# Mutations in a nanobody directed at a SleB domain protein

The target is a bacterial protein containing a SleB cell wall hydrolase domain, and the sequence used may cover only one domain of it.

Target sequence: MMSFIEGVLWLTLNIYHEARSEPQIGKLAVAHVTLNRALEKNQSVEEVVTAPYQFSWTFTKNSYLPREPEAFKECFRTALKAMISPDFTNGATYYHRKDIHPAWADSLTYVAQWGDHKFYRR

Starting nanobody (VHH, 121 residues): QVQLVESGGGLVQAGGSLRLSCAASGFTGSIVLMHWYRQAPGKEREWVAAIEADSGSAHYADSVKGRFTISRDNAKNTVYLQMNSLKPEDTAVYYCNVLIERGFINLGAYWGQGTQVTVSS

This is the structural model for those sequences.
């Protein structure tokens, strides 16, 4: 029970900080990237989200407390939906904002754009 | 309990069209998200398209953009996939998947049994 609740909370926080303004499909895609990384690395959601340099919000913020409670509720619902839904991202484990072109994207398989982010798998 | 029935598959020549339907029944609550997936022989299942029930916002895999259109009829709890300009590479069993919401945390995801689409060259 505690590990499940902690997983949902960390997934929710990651969606909130990474994608809270994205459409539902984009939030779900970020959630599936997080879950896919957890499965690939055999790690908990907490371990994936808090790993060094994976998600900048974990090391640049003074507090993880959400400031937008309605957005947080929507991200929580999205986390629950993702945990019971099939992965629609075809195993995506990377994403970036559509407006940039990181070097690593050239060596990965493009999956799709959902919202303002482009998603990739190995 | 929850039943998803796909229909509309069949044999068609390349360049032709088919329209798939997936009707959901046997549940309370509301469908919130609907997907189509497909699985070709010897391949992993792949995502094809999704539609958000409330907004009608539709999303597509790059391989089908411009050729396939997903739509829904919320009153009938039915999702559709209009497939135009079909190619032999589109040959697969097509599955619908729906996410049903009955309450804030009362959610379920369900699969249909699939409908065969065969595109001859």
């Amino acid at each position: 029970m505690m590990s499940f609740i902690e997983g949902v909370l960390w997934l929710t926080l990651n969606i909130y900080h990474e994608a809270r303004s994205e459409p539902q499909i984009g939030k779900l895609a970020v959630a599936h990237v997080t879950l896919n990384r957890a499965l690939e690395k055999n790690q908990s959601v907490e371990e994936v989200v808090t790993a060094p340099y994976q998600f900048s919000w974990t090391f640049t913020k003074n507090s993880y407390l959400p400031r937008e409670p309605e957005a947080f509720k929507e991200c929580f619902r999205t986390a629950l939906k993702a945990m019971i839904s099939p992965d629609f991202t075809n195993g995506a484990t990377y994403y970036h904002r559509k407006d940039i072109h990181p070097a690593w994207a050239d060596s990965l398989t493009y999956v799709a754009q959902w919202g303002d982010h482009k998603f990739y798998r190995r | 309990q929850v039943q998803l029935v796909e229909s509309g598959g069949g044999l068609v020549q390349a360049g032709g069209s088919l329209r798939l339907s997936c009707a959901a029944s046997g549940f309370t609550g509301s469908i919130v998200l609907m997907h189509w997936y497909r699985q070709a022989p010897g391949k992993e299942r792949e995502w094809v398209a999704a539609i958000e029930a409330d907004s009608g916002s539709a999303h597509y895999a790059d391989s089908v953009k411009g050729r396939f259109t997903i739509s829904r009829d919320n009153a009938k709890n039915t999702v559709y996939l209009q497939m135009n300009s079909l190619k032999p590479e589109d040959t697969a069993v097509y599955y619908c998947n729906v996410l049903i919401e009955r309450g804030f945390i009362n959610l379920g995801a369900y699969w249909g049994q699939g409908t065969q689409v065969t595109v001859s060259s």

The site on the target combines helical residues from Gln24 to Leu28 and from Lys73 to Ile84, loop residues from Ser85 to Asn90, and a strand from Tyr110 to Trp114. All structures and effects of mutations described here are computed, not measured. Each mutant is compared with its parent, the best design up to that point.

## E101D + G103H

With E101D + G103H in CDR3, computed binding goes down. The pair shortens an acidic side chain and replaces a flexible glycine with histidine. Neither parent nor mutant is placed reliably on the target, so contacts cannot explain the decline.

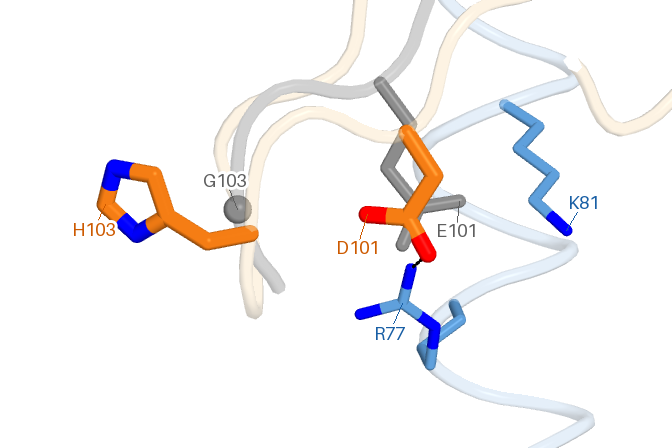
E101D + G103H with target Arg77 and Lys81, showing old side chains in gray, new ones in orange and target residues in blue. Each close-up shows one of several predicted models, with close polar atoms joined by dashes; the text counts only contacts that most of the models share.

## L33M + G108L

The L33M + G108L mutant is predicted to bind worse. CDR1 receives a more flexible hydrophobic side chain and CDR3 gains bulk. The binding mode remains uncertain, and the two effects cannot be separated.

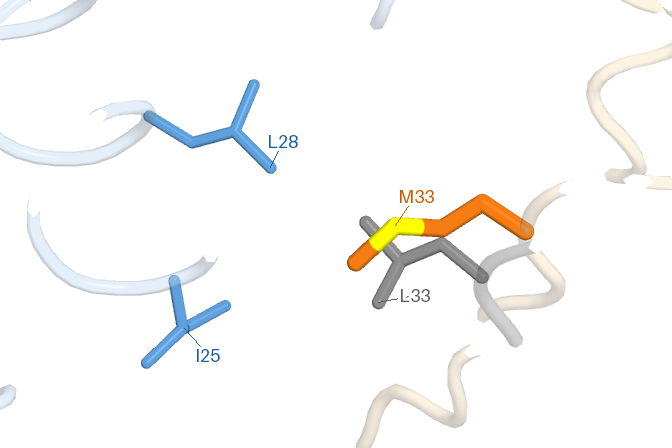
L33M with target Ile25 and Leu28.

## H59N + E101S

Predicted affinity falls with H59N + E101S. An amide replaces a ring in CDR2, and CDR3 loses a negative charge. Again there is no dependable pose from which to read a cause.

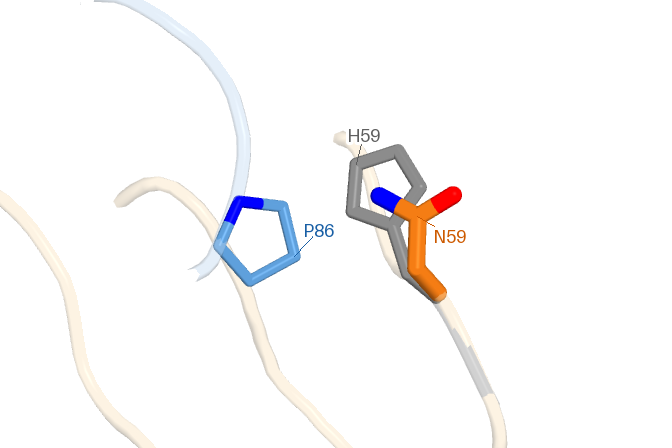
H59N with target Pro86, the parent overlaid on the mutant's pose.

## F104K

F104K lowers predicted affinity. It exchanges an aromatic CDR3 residue for a flexible cation, with the interface unresolved in both designs. The starting nanobody remains the parent.

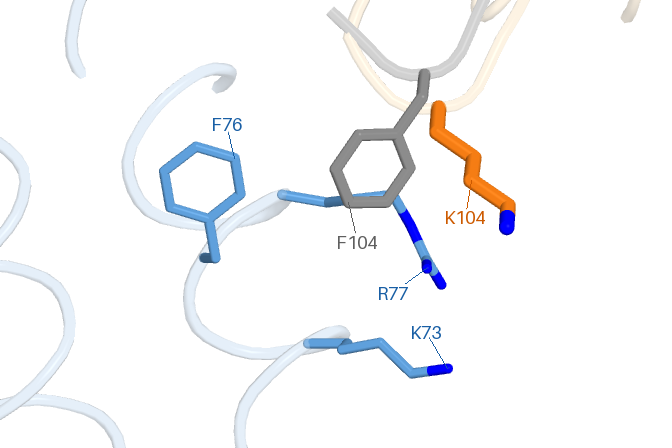
F104K with target Lys73, Phe76 and Arg77.

## L33I + H35F

With L33I + H35F in CDR1, computed binding goes up, and this mutant becomes the parent. The nanobody now takes a defined position, with its Ile33 against target Ile25 and its Phe35 against target Phe88. Matching nonpolar surfaces probably help seat it, although this comparison cannot divide the credit between the mutations.

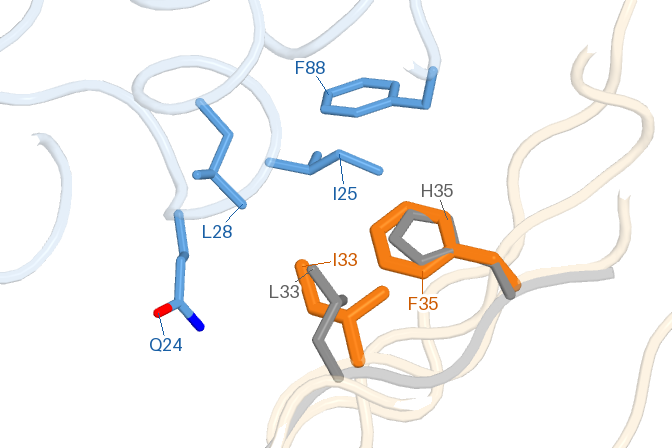
L33I + H35F with target Gln24, Ile25, Leu28 and Phe88.

## L99Y

L99Y in CDR3 makes predicted affinity fall sharply. The parent's Leu99 lies against target Lys81 and Ile84, whereas the mutant has no reliable placement. A large, rigid phenol ring may not fit the space that leucine occupies.

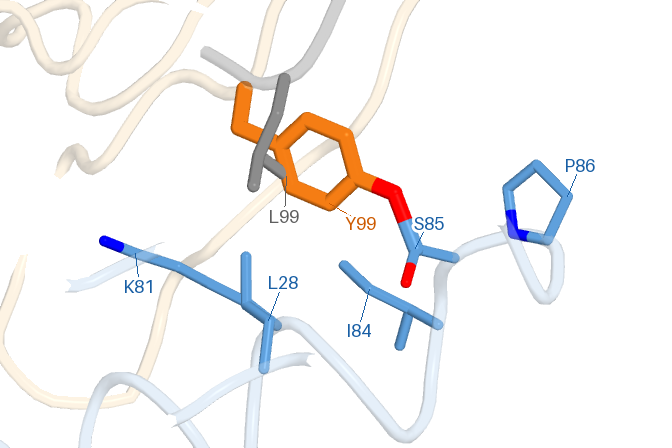
L99Y with target Leu28, Lys81, Ile84, Ser85 and Pro86.

## G108S

The G108S mutant is predicted to bind far worse. Gly108 in CDR3 only grazes target Ile84, yet with serine the defined pose disappears. So slight a contact does not explain so large a loss.

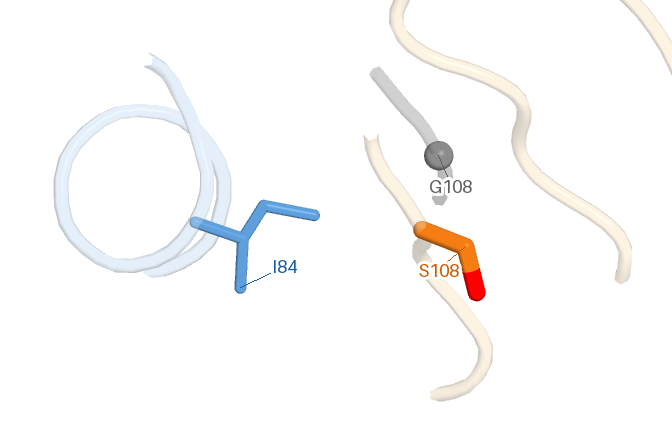
G108S with target Ile84.

## A109S

Predicted affinity rises with A109S, which is carried forward. Ala109 in CDR3 only brushes target Ile84 and Ser85, while serine settles against Ser85, perhaps because a small polar group suits this loop. The gain comes even though binder Tyr37 loses its hydrogen bond to the backbone of target Pro86 and binder Leu99 loses its packing against target Ile84.

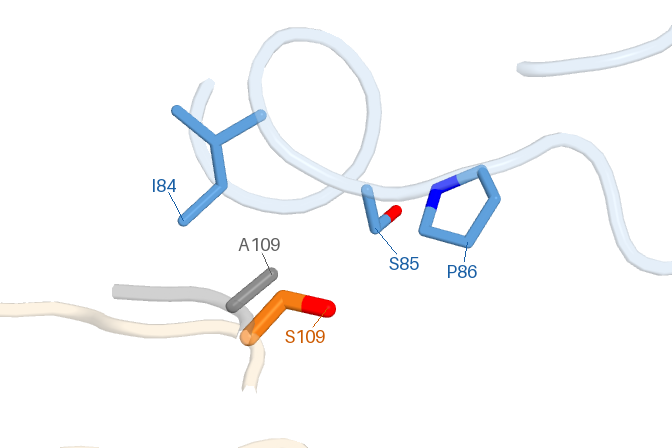
A109S with target Ile84, Ser85 and Pro86.

## V32N

V32N in CDR1 raises predicted affinity and joins the parent. Valine rests against target Gln24, whereas asparagine hydrogen bonds to it, plausibly a better match for an amide. Binder Ile33 and Glu52 both shift from target Ile25 to Gln24, the latter forming a hydrogen bond. Binder Tyr37 regains its bond to target Pro86, while binder Trp47 leaves target Ala112.

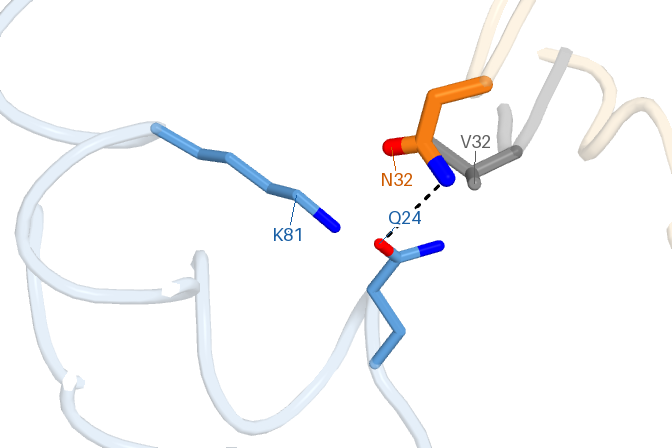
V32N with target Gln24 and Lys81.

## L99E

Computed binding goes down steeply with L99E. In this parent, Leu99 contacts both Lys81 and Ile84 of the target, and with glutamate the pose becomes uncertain. Despite the nearby lysine, the position seems to need a nonpolar group, which can lie along lysine's hydrocarbon stem.

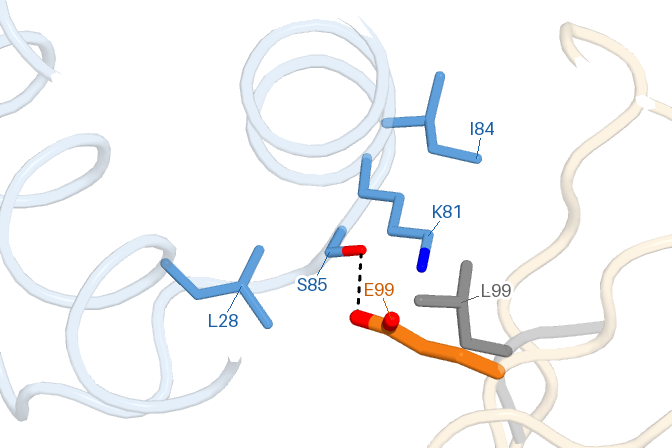
L99E with target Leu28, Lys81, Ile84 and Ser85.

## L99H

The L99H mutant is predicted to bind much worse. Leucine's packing gives way to glancing contacts with target Leu28, Lys81 and Ser85. Binder Tyr37 also loses both its packing and its hydrogen bond at target Pro86, and binder Glu52 its bond to target Gln24. A flat, polar ring appears to substitute poorly for an aliphatic side chain here.

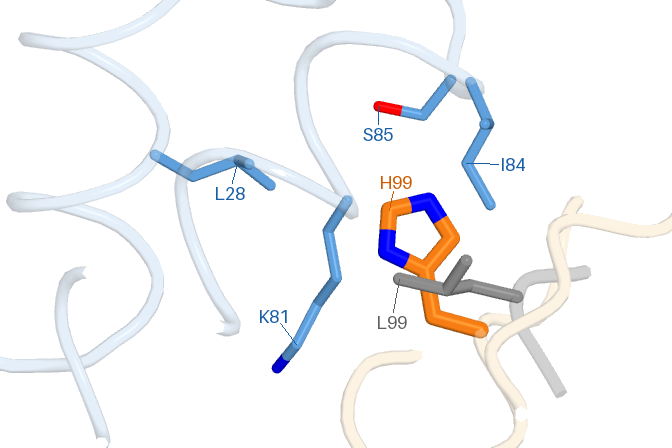
L99H with target Leu28, Lys81, Ile84 and Ser85.

## N97G

N97G causes a large fall in predicted affinity. Asn97, at the base of CDR3, sits against target Pro86, and glycine keeps no lasting contact. Removing the side chain probably leaves a gap and may also loosen CDR3.

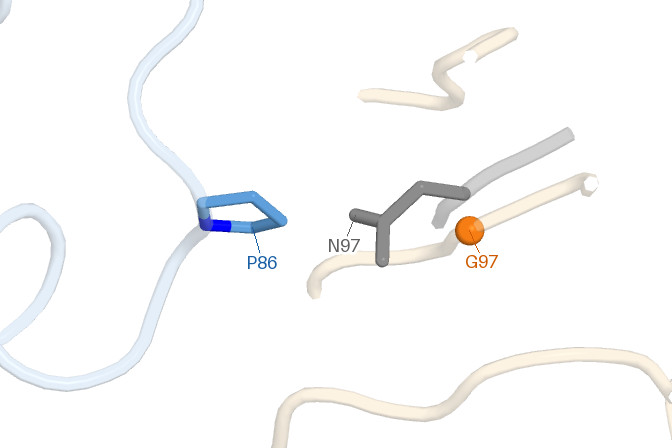
N97G with target Pro86.

## S109R

With S109R, computed binding goes down sharply. The parent's Ser109 lightly touches target Ile84, Ser85 and Pro86, but arginine finds no stable partner. Binder Ile33 gains contact with target Ile25, while binder Glu52, Leu99 and Glu101 lose, respectively, a hydrogen bond to target Gln24, packing against Ile84 and a salt bridge with Arg77. These scattered changes suggest that the long cation displaces the nanobody.

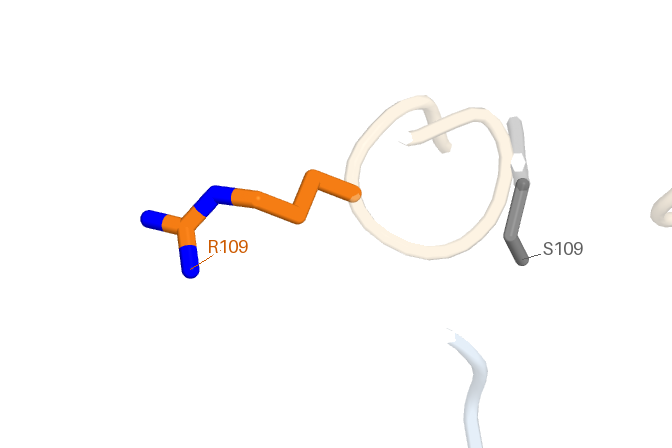
S109R with the parent overlaid on the mutant's pose and no target residue near enough to draw.

## G108D

G108D leaves predicted affinity essentially unchanged, and the parent keeps glycine. Aspartate skims target Ile84 just as glycine does. Its tolerance argues against a simple lack of room as the reason for the G108S result, although the parents differ.

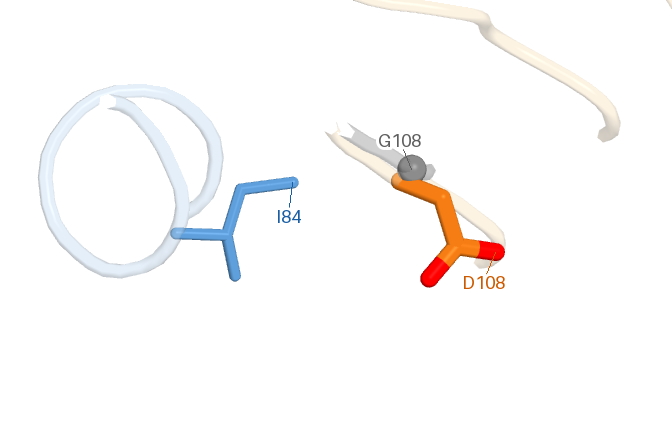
G108D with target Ile84.

## I33Y

Predicted affinity falls with I33Y. Binder Ile33 rests against target Gln24, and tyrosine extends that contact to Ile25 and Leu28. Wider contact is thus no guarantee of improvement, and the ring may be too bulky to sit comfortably against this helix.

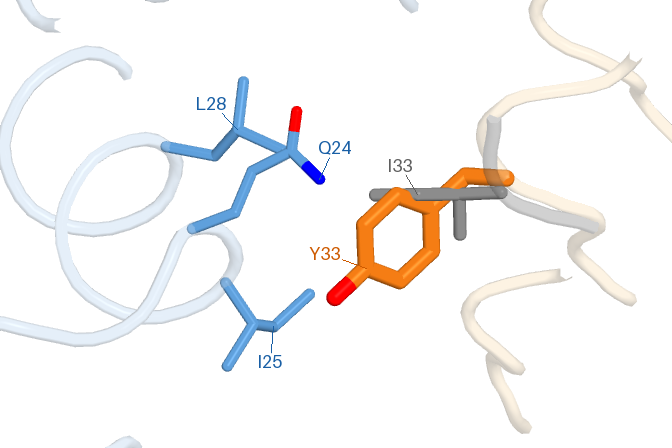
I33Y with target Gln24, Ile25 and Leu28.

## N32H

The N32H mutant is predicted to bind far worse. Histidine keeps the hydrogen bond to target Gln24, adds one to Lys81 and presses against both. However, binder Ile33 and Glu52 lose their hold on target Gln24, with Glu52 moving onto Ile25. The ring may disturb its neighbors, though the contacts do not clearly account for the size of the loss.

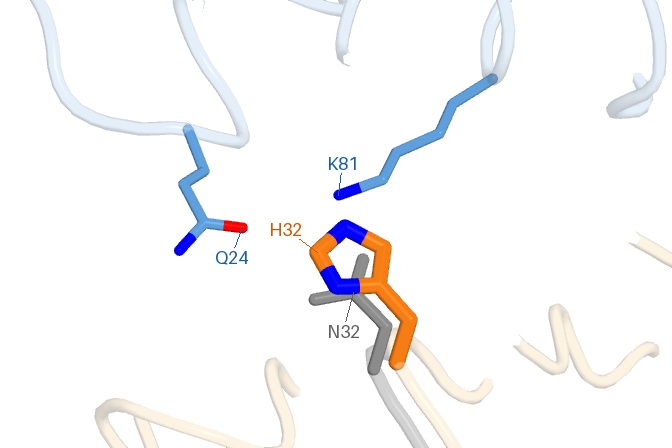
N32H with target Gln24 and Lys81.

## I33L

Computed binding holds about level with I33L, so isoleucine stays. Leucine also lies against target Gln24, and binder Glu52 loses its hydrogen bond there at no evident cost. Because this mutation restores the starting residue, it suggests that H35F drove the gain from L33I + H35F, although the background has since changed.

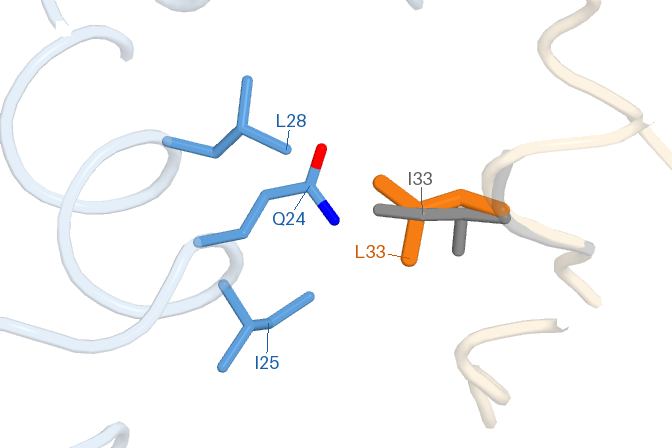
I33L with target Gln24, Ile25 and Leu28.

## A50N

With A50N in CDR2, predicted affinity rises, and the mutation is kept. Alanine makes no persistent contact, whereas asparagine reaches target Ile25 and hydrogen bonds to Trp114. Binder Trp47 also returns to target Ala112. These gains apparently outweigh the loss of binder Tyr37's bond to the target Pro86 backbone and of binder Leu99's contact with target Ile84.

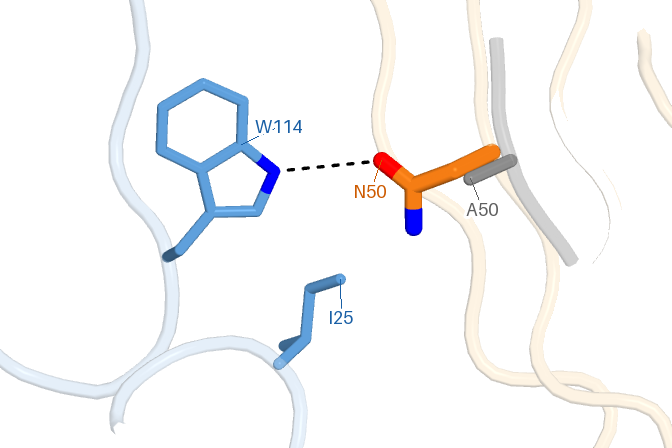
A50N with target Ile25 and Trp114.

## V32N + L33I + H35F + A50N + A109S

The best design carries these five mutations. It has a confidently modelled interface and is predicted to bind far better than the starting nanobody.

Final sequence: QVQLVESGGGLVQAGGSLRLSCAASGFTGSINIMFWYRQAPGKEREWVANIEADSGSAHYADSVKGRFTISRDNAKNTVYLQMNSLKPEDTAVYYCNVLIERGFINLGSYWGQGTQVTVSS

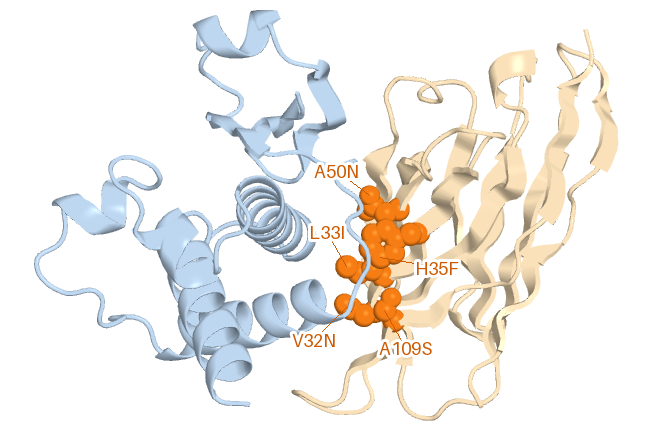
The final complex, with the target in pale blue, the binder in pale orange and side chains that differ from the start as orange spheres.

The predictions favor a binder that covers the target's Pro86 and Phe88 with mostly aromatic side chains. Binder Phe35, Tyr37 and Trp47 meet Phe88, while binder Tyr37, Asn97 and Trp111 meet Pro86. Along the adjoining helix, binder Glu101 forms salt bridges with target Arg77 and Lys81, and binder Phe104 lies against target Lys73, Phe76 and Arg77. Binder Ile105 and Leu107 cover target Leu80, and binder Leu99 rests on target Lys81.

Around these contacts, the predictions favor compact polar residues on the binder: Asn32 bonding to target Gln24 and Lys81, Asn50 bonding to target Trp114, and Ser109 beside target Ser85. Binder position 33 accepts isoleucine or leucine, and position 99 prefers leucine to every replacement tried. The changes to avoid, as modelled, are tyrosine, histidine or glutamate at 99, glycine at 97, histidine at 32, tyrosine at 33, arginine at 109 and, for unclear reasons, serine at 108.